# Designing a minibinder for a bacterial S9 peptidase domain

The target is a bacterial peptidase S9 prolyl oligopeptidase catalytic domain-containing protein.

Target sequence: MRWFVRYDPRPVLAKVKCPVLAVGGSKDLQVAPDSNLAGIKLALHGNPDVTVIKLPGLNHLLQTADTGQVVEYSRIEETVAPIALQTLGDWIVNHTQYR

Starting binder sequence: MRLILGYDPKNGRLDIAEARSDRLKRLGSFEASDRSAVDLLVEILSEVMPDASPEEIRDMIEGALEEMESQ

Here is the predicted structure of the unmutated complex.
């Protein structure tokens, strides 16, 4: 059983010193992308290798979406949008394949 | 979803978390050294989509990559 811990994540992120990628969709209506990603970036300001990316047109599930509303999820057969896969893959190659 | 990846090059481990405005949820951690990007994507997405098999996830990734190349 997975736990959600109710706390401000920013003090925890401030202690992270390893390379970090944070990704969110621009149409994520469950978590506001601009304020959330900006907060993550600010919390990681002391980390020299942080990539924060807002992907255009993706919902909370990182699927290509029209509105991003939860009612839309039942119409979407895409599991994860190709641009999200490319973003994750490029970051992985850059950090795990090139030392 | 806010997907957060952290890579520890000293131990060769990749960590995966989901961040929300008032929460940070660890999804998983796995060995990343000497593995292909596709293999690592399968591990990452397996944590995000626990109802899908690794084979189904791999087929999705390879299909999406082929579609991007055709555009």
């Amino acid at each position: 059983m997975r736990w959600f811990v109710r706390y401000d994540p920013r003090p925890v992120l401030a202690k992270v010193k390893c390379p970090v990628l944070a990704v969110g969709g621009s149409k994520d209506l469950q978590v506001a992308p601009d304020s959330n990603l900006a907060g993550i970036k600010l919390a990681l300001h002391g980390n020299p290798d942080v990539t924060v990316i807002k992907l255009p047109g993706l919902n909370h599930l990182l699927q290509t979406a029209d509105t991003g509303q939860v009612v839309e999820y039942s119409r979407i057969e895409e599991t994860v949008a190709p641009i999200a896969l490319q973003t994750l893959g490029d970051w992985i190659v850059n950090h795990t394949q090139y030392r | 979803m806010r997907l957060i990846l952290g890579y520890d090059p000293k131990n060769g481990r990749l960590d995966i978390a989901e961040a929300r405005s008032d929460r940070l949820k660890r999804l998983g951690s796995f060995e990343a050294s000497d593995r292909s990007a596709v293999d690592l994507l399968v591990e990452i997405l397996s944590e995000v989509m626990p109802d899908a098999s690794p084979e189904e996830i791999r087929d999705m990734i390879e299909g999406a990559l082929e579609e991007m190349e055709s555009q």

All structures and binding outcomes here are computer predictions, not measurements.

## 1. L3F

Is the L3F mutant a predicted improvement or a regression in binding over its parent, the best design so far?

A regression. On the binder's first strand, L3 packs against target L88 and forms a backbone hydrogen bond with target V23. Phenylalanine keeps L88 and reaches L62, but that bond disappears, as does the salt bridge from binder R2 to target D28. The ring probably pushes the strand out of place.

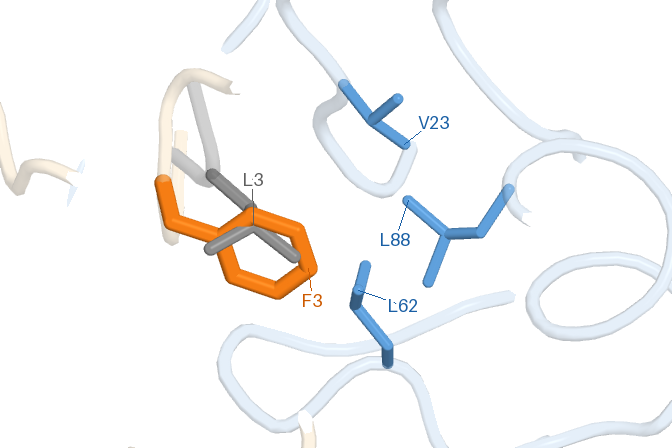
L3F beside target V23, L62 and L88, with the old side chain gray, the new one orange and target residues blue. Only one of the repeated predictions is pictured each time, with dashes for its possible hydrogen bonds; the text goes by what most predictions agree on, which may be fewer bonds.

## 2. I4S

Imagine a mutant that differs from the parent only by I4S. How would its predicted affinity compare?

It is lower. Binder I4, also on the first strand, rests on target A22, whereas the serine mutant cannot be placed reliably. A small polar side chain likely gives up both hydrophobic contact and isoleucine's preference for strands.

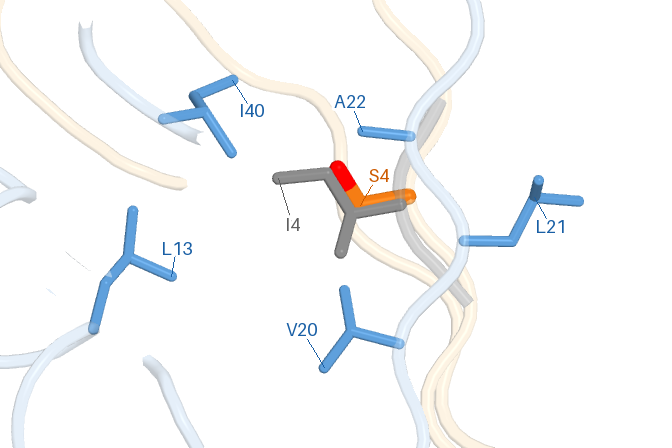
I4S near target V20, L21, A22 and I40.

## 3. M1V, E18Y, L27D

Good or bad for modelled binding: M1V, E18Y and L27D together?

Very bad, with no dependable binding position. In the parent, terminal M1 packs on target H60, and its backbone hydrogen-bonds to target D28 and H60. E18 and L27, on the second and third strands, only graze the target. Disturbing the terminus or burying a charge in the binder's fold could be responsible, but the substitutions cannot be separated.

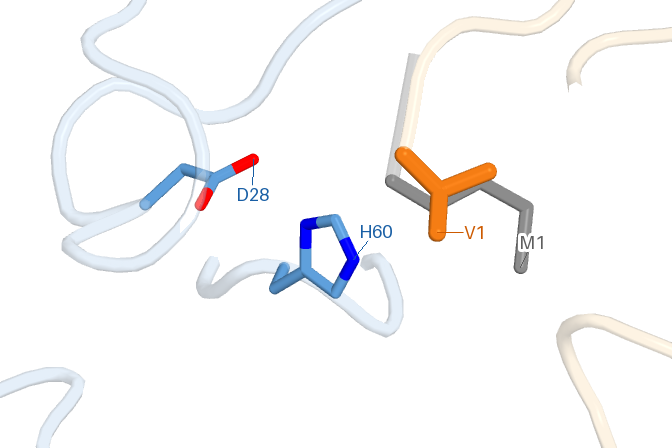
M1V beside target D28 and H60.

## 4. R20V

What is the predicted verdict on R20V: tighter, looser or the same binding?

About the same, so the parent stays. R20, on the binder's second strand, packs on target V31, while valine only brushes V31 and N36. Binder S21 gains a backbone hydrogen bond to target N36, and binder D22 loses one to target Y7. The long arginine appears dispensable.

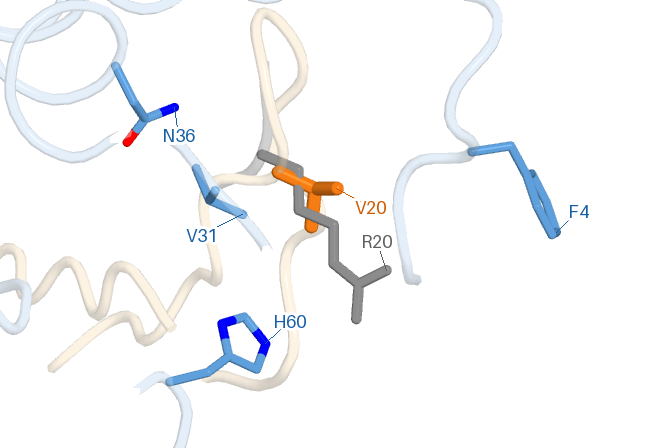
R20V near target V31, N36 and H60.

## 5. E18D, L27F, L41F

Do E18D, L27F and L41F make a predicted improvement or a regression?

A large regression, leaving the complex uncertain. Binder E18 and L27 are peripheral to the interface, but L41, on the first helix, nestles against target L88, G89 and I92. A ring may be too bulky for that helical surface. However, both mutants that alter positions 18 and 27 fare badly, so L41F cannot be singled out.

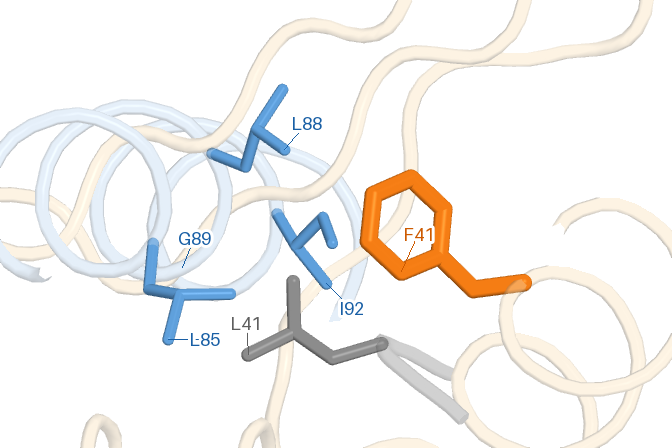
L41F laid onto the parent's pose, with target L85, L88, G89 and I92.

## 6. K25D

Suppose only K25D is made. What happens to the expected affinity?

It is roughly unchanged, and the substitution is not kept. On the third strand, binder K25 lies against target R2 and F4, bringing two positive charges together. Aspartate removes that repulsion but finds no lasting contact. The effects may cancel, or this edge may matter little.

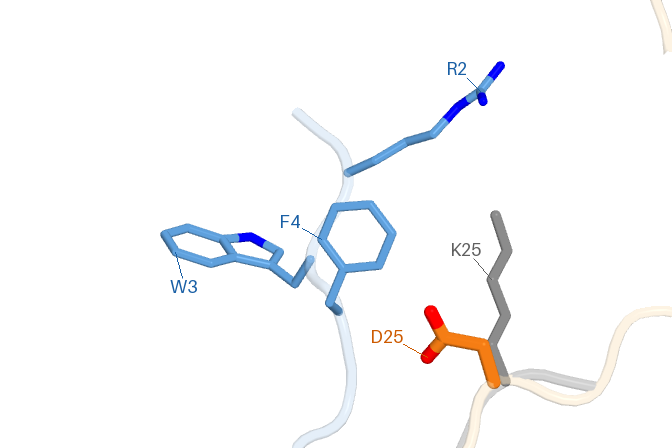
K25D near target R2, W3 and F4.

## 7. G6F

Is G6F good or bad for predicted binding?

Good, and this mutant becomes the parent. Binder G6, on the first strand, has no side chain and scarcely meets the target. Phenylalanine packs against target L13, V16, C18 and V20. Covering this hydrophobic patch plausibly outweighs the lost backbone bond between binder D22 and target Y7.

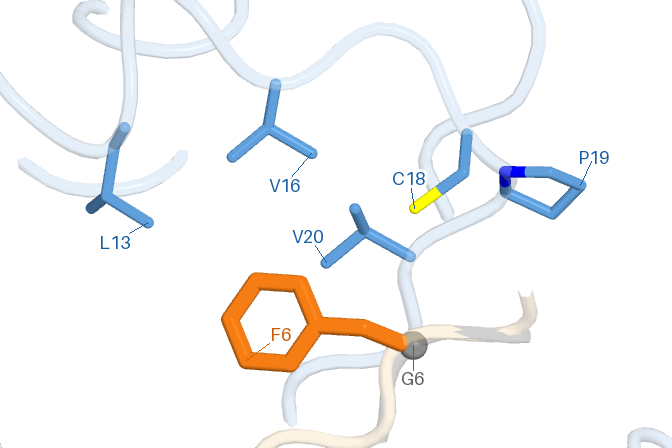
G6F among target L13, V16, C18, P19 and V20.

## 8. M68L

Tighter, looser or the same: what does the model give for M68L?

Much the same, so methionine stays. Near the end of the binder's second helix, either side chain packs against target P82 and Q86. They are similar in size and both nonpolar, which probably makes them interchangeable here.

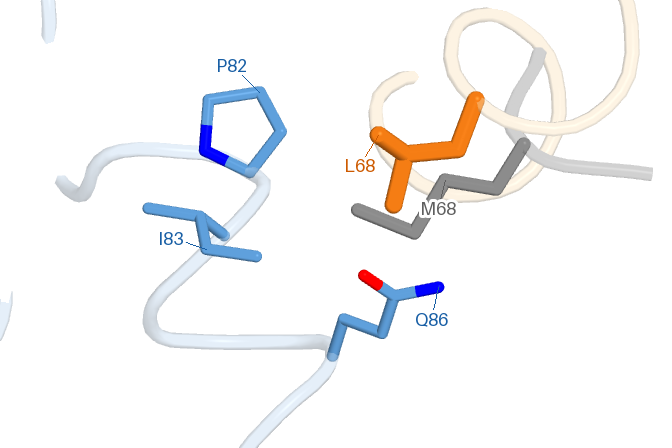
M68L beside target P82, I83 and Q86.

## 9. L40H

In computed binding, is L40H an improvement or a regression?

A severe regression. L40, on the binder's first helix, packs against the target's helix at I92, and the histidine mutant has no well-defined placement. A flat, polar ring with hydrogen-bonding needs is likely a poor match for this aliphatic contact.

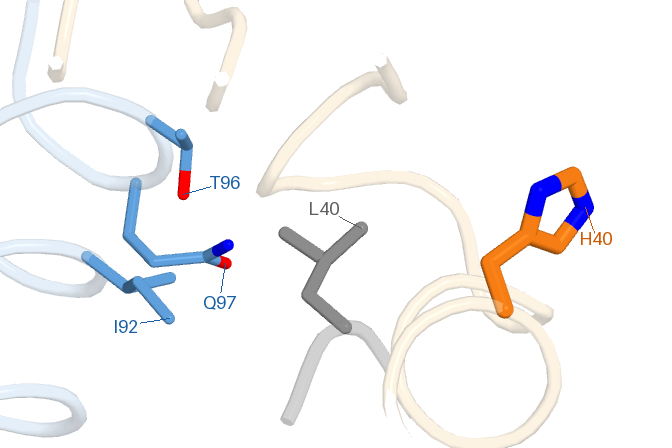
L40H laid onto the parent's pose, with target I92, T96 and Q97.

## 10. L3T, F6I, A64N

Picture the parent with L3T, F6I and A64N. How does its predicted affinity compare?

It falls. At binder position 3, threonine preserves the backbone bond to target V23 but no longer packs on L88. Isoleucine at 6 retains target V16 and V20 while giving up L13 and C18. N64, on the second helix, gains packing on target L85. Thinner hydrophobic coverage along the strand is a likely cause, though no substitution is isolated.

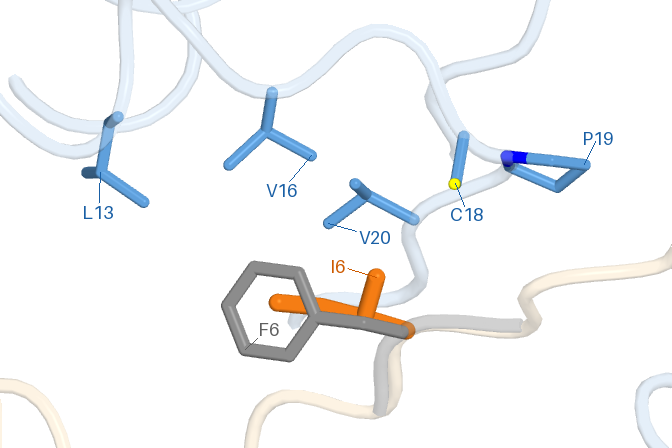
F6I among target L13, V16, C18, P19 and V20.

## 11. L3A, R20Y, R23E

Are L3A, R20Y and R23E together good or bad for modelled binding?

Bad. Binder A3 keeps its backbone bond to target V23 but loses L88. Y20 packs on target V31, and E23, on the third strand, removes a positive charge near target R6 while making only faint contacts. Blame is uncertain, but every mutant replacing L3 fares worse, suggesting that leucine is a close fit.

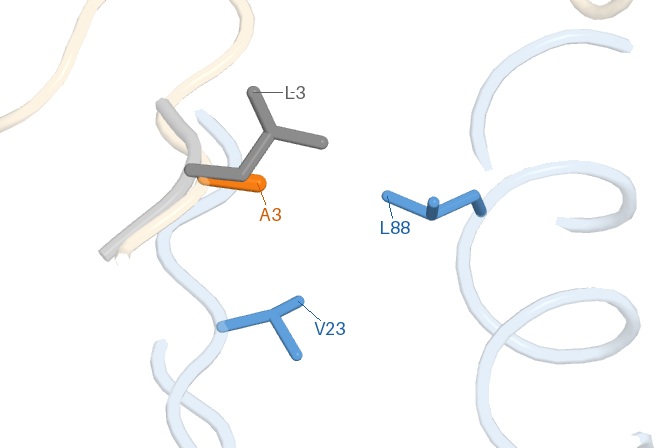
L3A beside target V23 and L88.

## 12. R2I

Is R2I predicted to bind more tightly, more loosely or the same?

More tightly, and it is carried forward. At the start of the first strand, binder R2 forms a salt bridge with target D28 and packs on G24, V31 and L37. Isoleucine gives up the bridge and packs on target V31, N36 and L37. This partly hydrophobic site may suit a compact, strand-favoring residue better than a charge that must shed water.

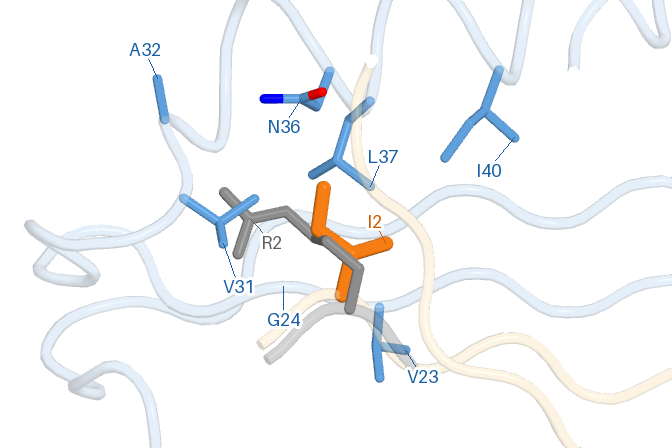
R2I among target G24, V31, N36 and L37.

## 13. D22G, A52M, M68L

Is the mutant with D22G, A52M and M68L a computed improvement or a regression?

An improvement, and all three enter the parent. Binder loop position 22 only skims target Y7 and P9 with either residue, though glycine may ease the turn. In the loop between the binder's helices, M52 reaches target T79, where alanine made no stable contact. L68 packs on target P82 and Q86. M68L alone was neutral earlier, which hints at the other two or the combination.

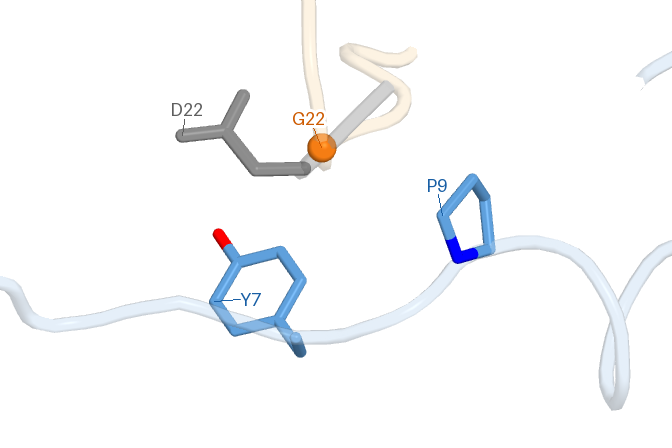
D22G near target Y7 and P9.

## 14. L40I

If the only difference from the parent is L40I, how does the predicted affinity compare?

It is comparable, and the parent is retained. Isoleucine keeps target I92 and adds T96, while binder L5 loses its packing on target L88 and I92. Contacts seem to be redistributed rather than improved. Unlike histidine, isoleucine preserves the aliphatic character this position appears to need.

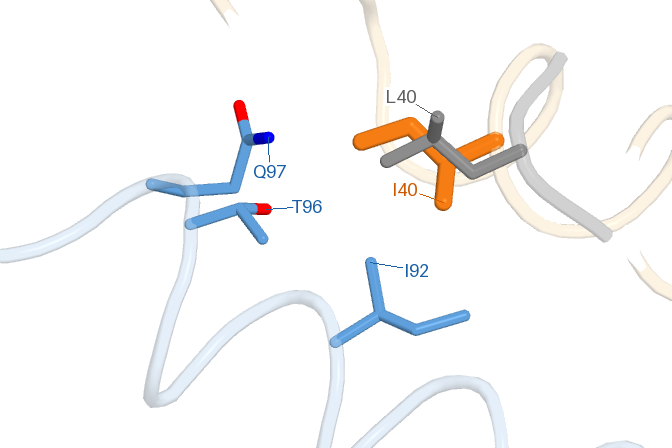
L40I beside target I92, T96 and Q97.

## 15. L40I, L45M, L65Y

Good or bad for expected binding: L40I with L45M and L65Y?

Good, making this the new parent. Binder I40 again packs on target I92 and T96. On the first helix, M45 packs on target L85, which leucine hardly reached. On the second, Y65 meets target Q86, where leucine had no persistent contact. Since L40I alone was neutral, the longer side chains at 45 and 65 probably help, though their shares are unknown.

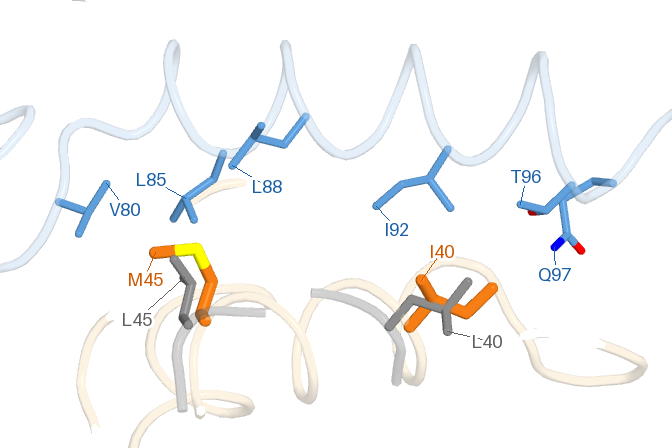
L40I and L45M along target L85, L88, I92 and T96.

## 16. N11R, K25R, A37L

What is the computed verdict on N11R, K25R and A37L: tighter, looser or the same?

The same, and none is kept. Neither new arginine, in the binder's loop or third strand, holds a target contact. On the first helix, L37 exchanges alanine's contact with target Q97 for G89, I92 and V93. Binder I40 loses target T96, and binder Y65 swaps packing on Q86 for a hydrogen bond to the target's L85 backbone. Gains and losses may balance.

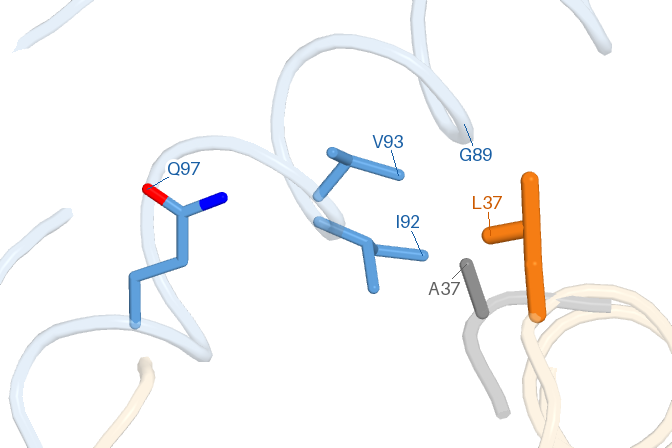
A37L near target G89, I92, V93 and Q97.

## 17. A19L

Is A19L an improvement or a regression in predicted binding?

Neither; it performs on par and is not adopted. Binder A19, on the second strand, lies lightly against target V31 and I40, whereas leucine packs on target N36 and I40. The contacts do not explain why the added packing brings no gain.

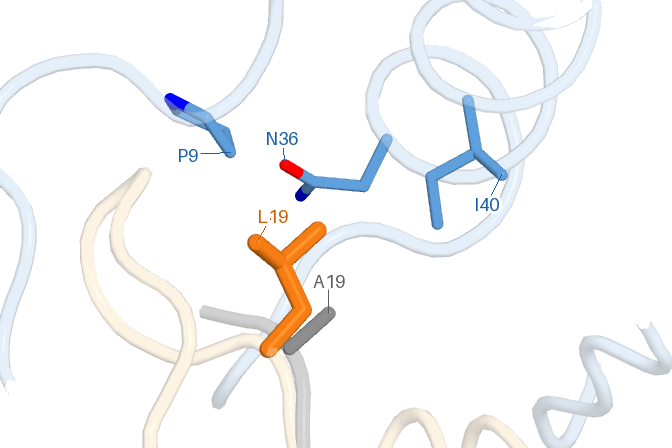
A19L near target P9, N36 and I40.

## 18. I4V, A37G, L68P

Consider a mutant with I4V, A37G and L68P. How would its modelled affinity compare?

It is lower, so the parent stands. Binder V4 loses isoleucine's packing on target I40, G37 retreats from target Q97, and P68 lets go of target P82 and only grazes Q86. Glycine and proline also tend to destabilize helices. Any of the three could contribute.

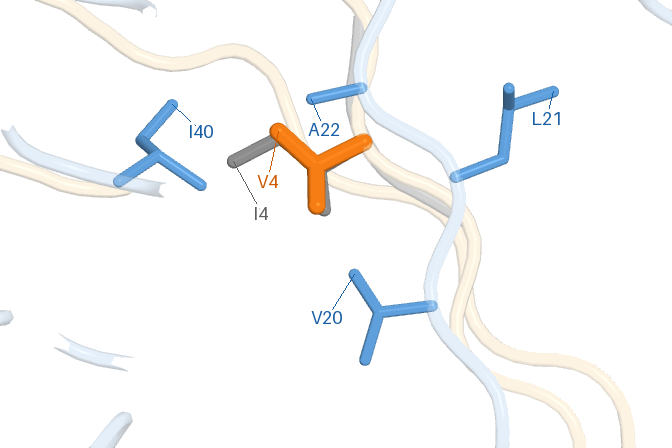
I4V near target V20, L21, A22 and I40.

## The resulting design

The best design is mutant 15, carrying R2I, G6F, D22G, L40I, L45M, A52M, L65Y and M68L. It is predicted to bind far better than the starting binder, with a confidently modelled interface.

Final sequence: MILILFYDPKNGRLDIAEARSGRLKRLGSFEASDRSAVDILVEIMSEVMPDMSPEEIRDMIEGAYEELESQ

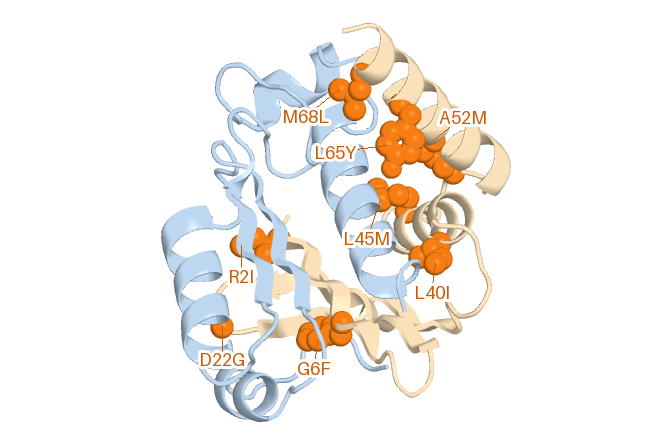
The final complex, with the target pale blue, the binder pale orange and side chains that differ from the start as orange spheres.

## What the target wants

The predictions favor a binder strand whose backbone, at L3, L5 and Y7, pairs with target V23, L21 and P19, with binder M1 bonded to target D28 and H60. Along it they favor isoleucine at 2 against target V31 and L37, leucine at 3 against L88, isoleucine at 4 against I40, and phenylalanine at 6 over L13, V16 and V20. Binder L5 and Y7 cover target W91, though neither is varied.

On the binder's helices, the predictions favor leucine or isoleucine at 40 against target I92, with L41 retained beside it, and methionine or leucine at 68 against P82 and Q86. Longer side chains at 45, 52 and 65, reaching target L85, T79 and Q86, are favored as parts of combinations.

The predictions discourage phenylalanine at binder position 3, serine at 4 and histidine at 40. With less certainty, they also discourage shrinking 3, 4 or 6, changing 18 and 27 together, and placing glycine or proline in the helices. Removing a charge at 20 or reversing one at 25 offers little, while well-fitted hydrophobic packing on the central strand appears to be worth more than the salt bridge to target D28.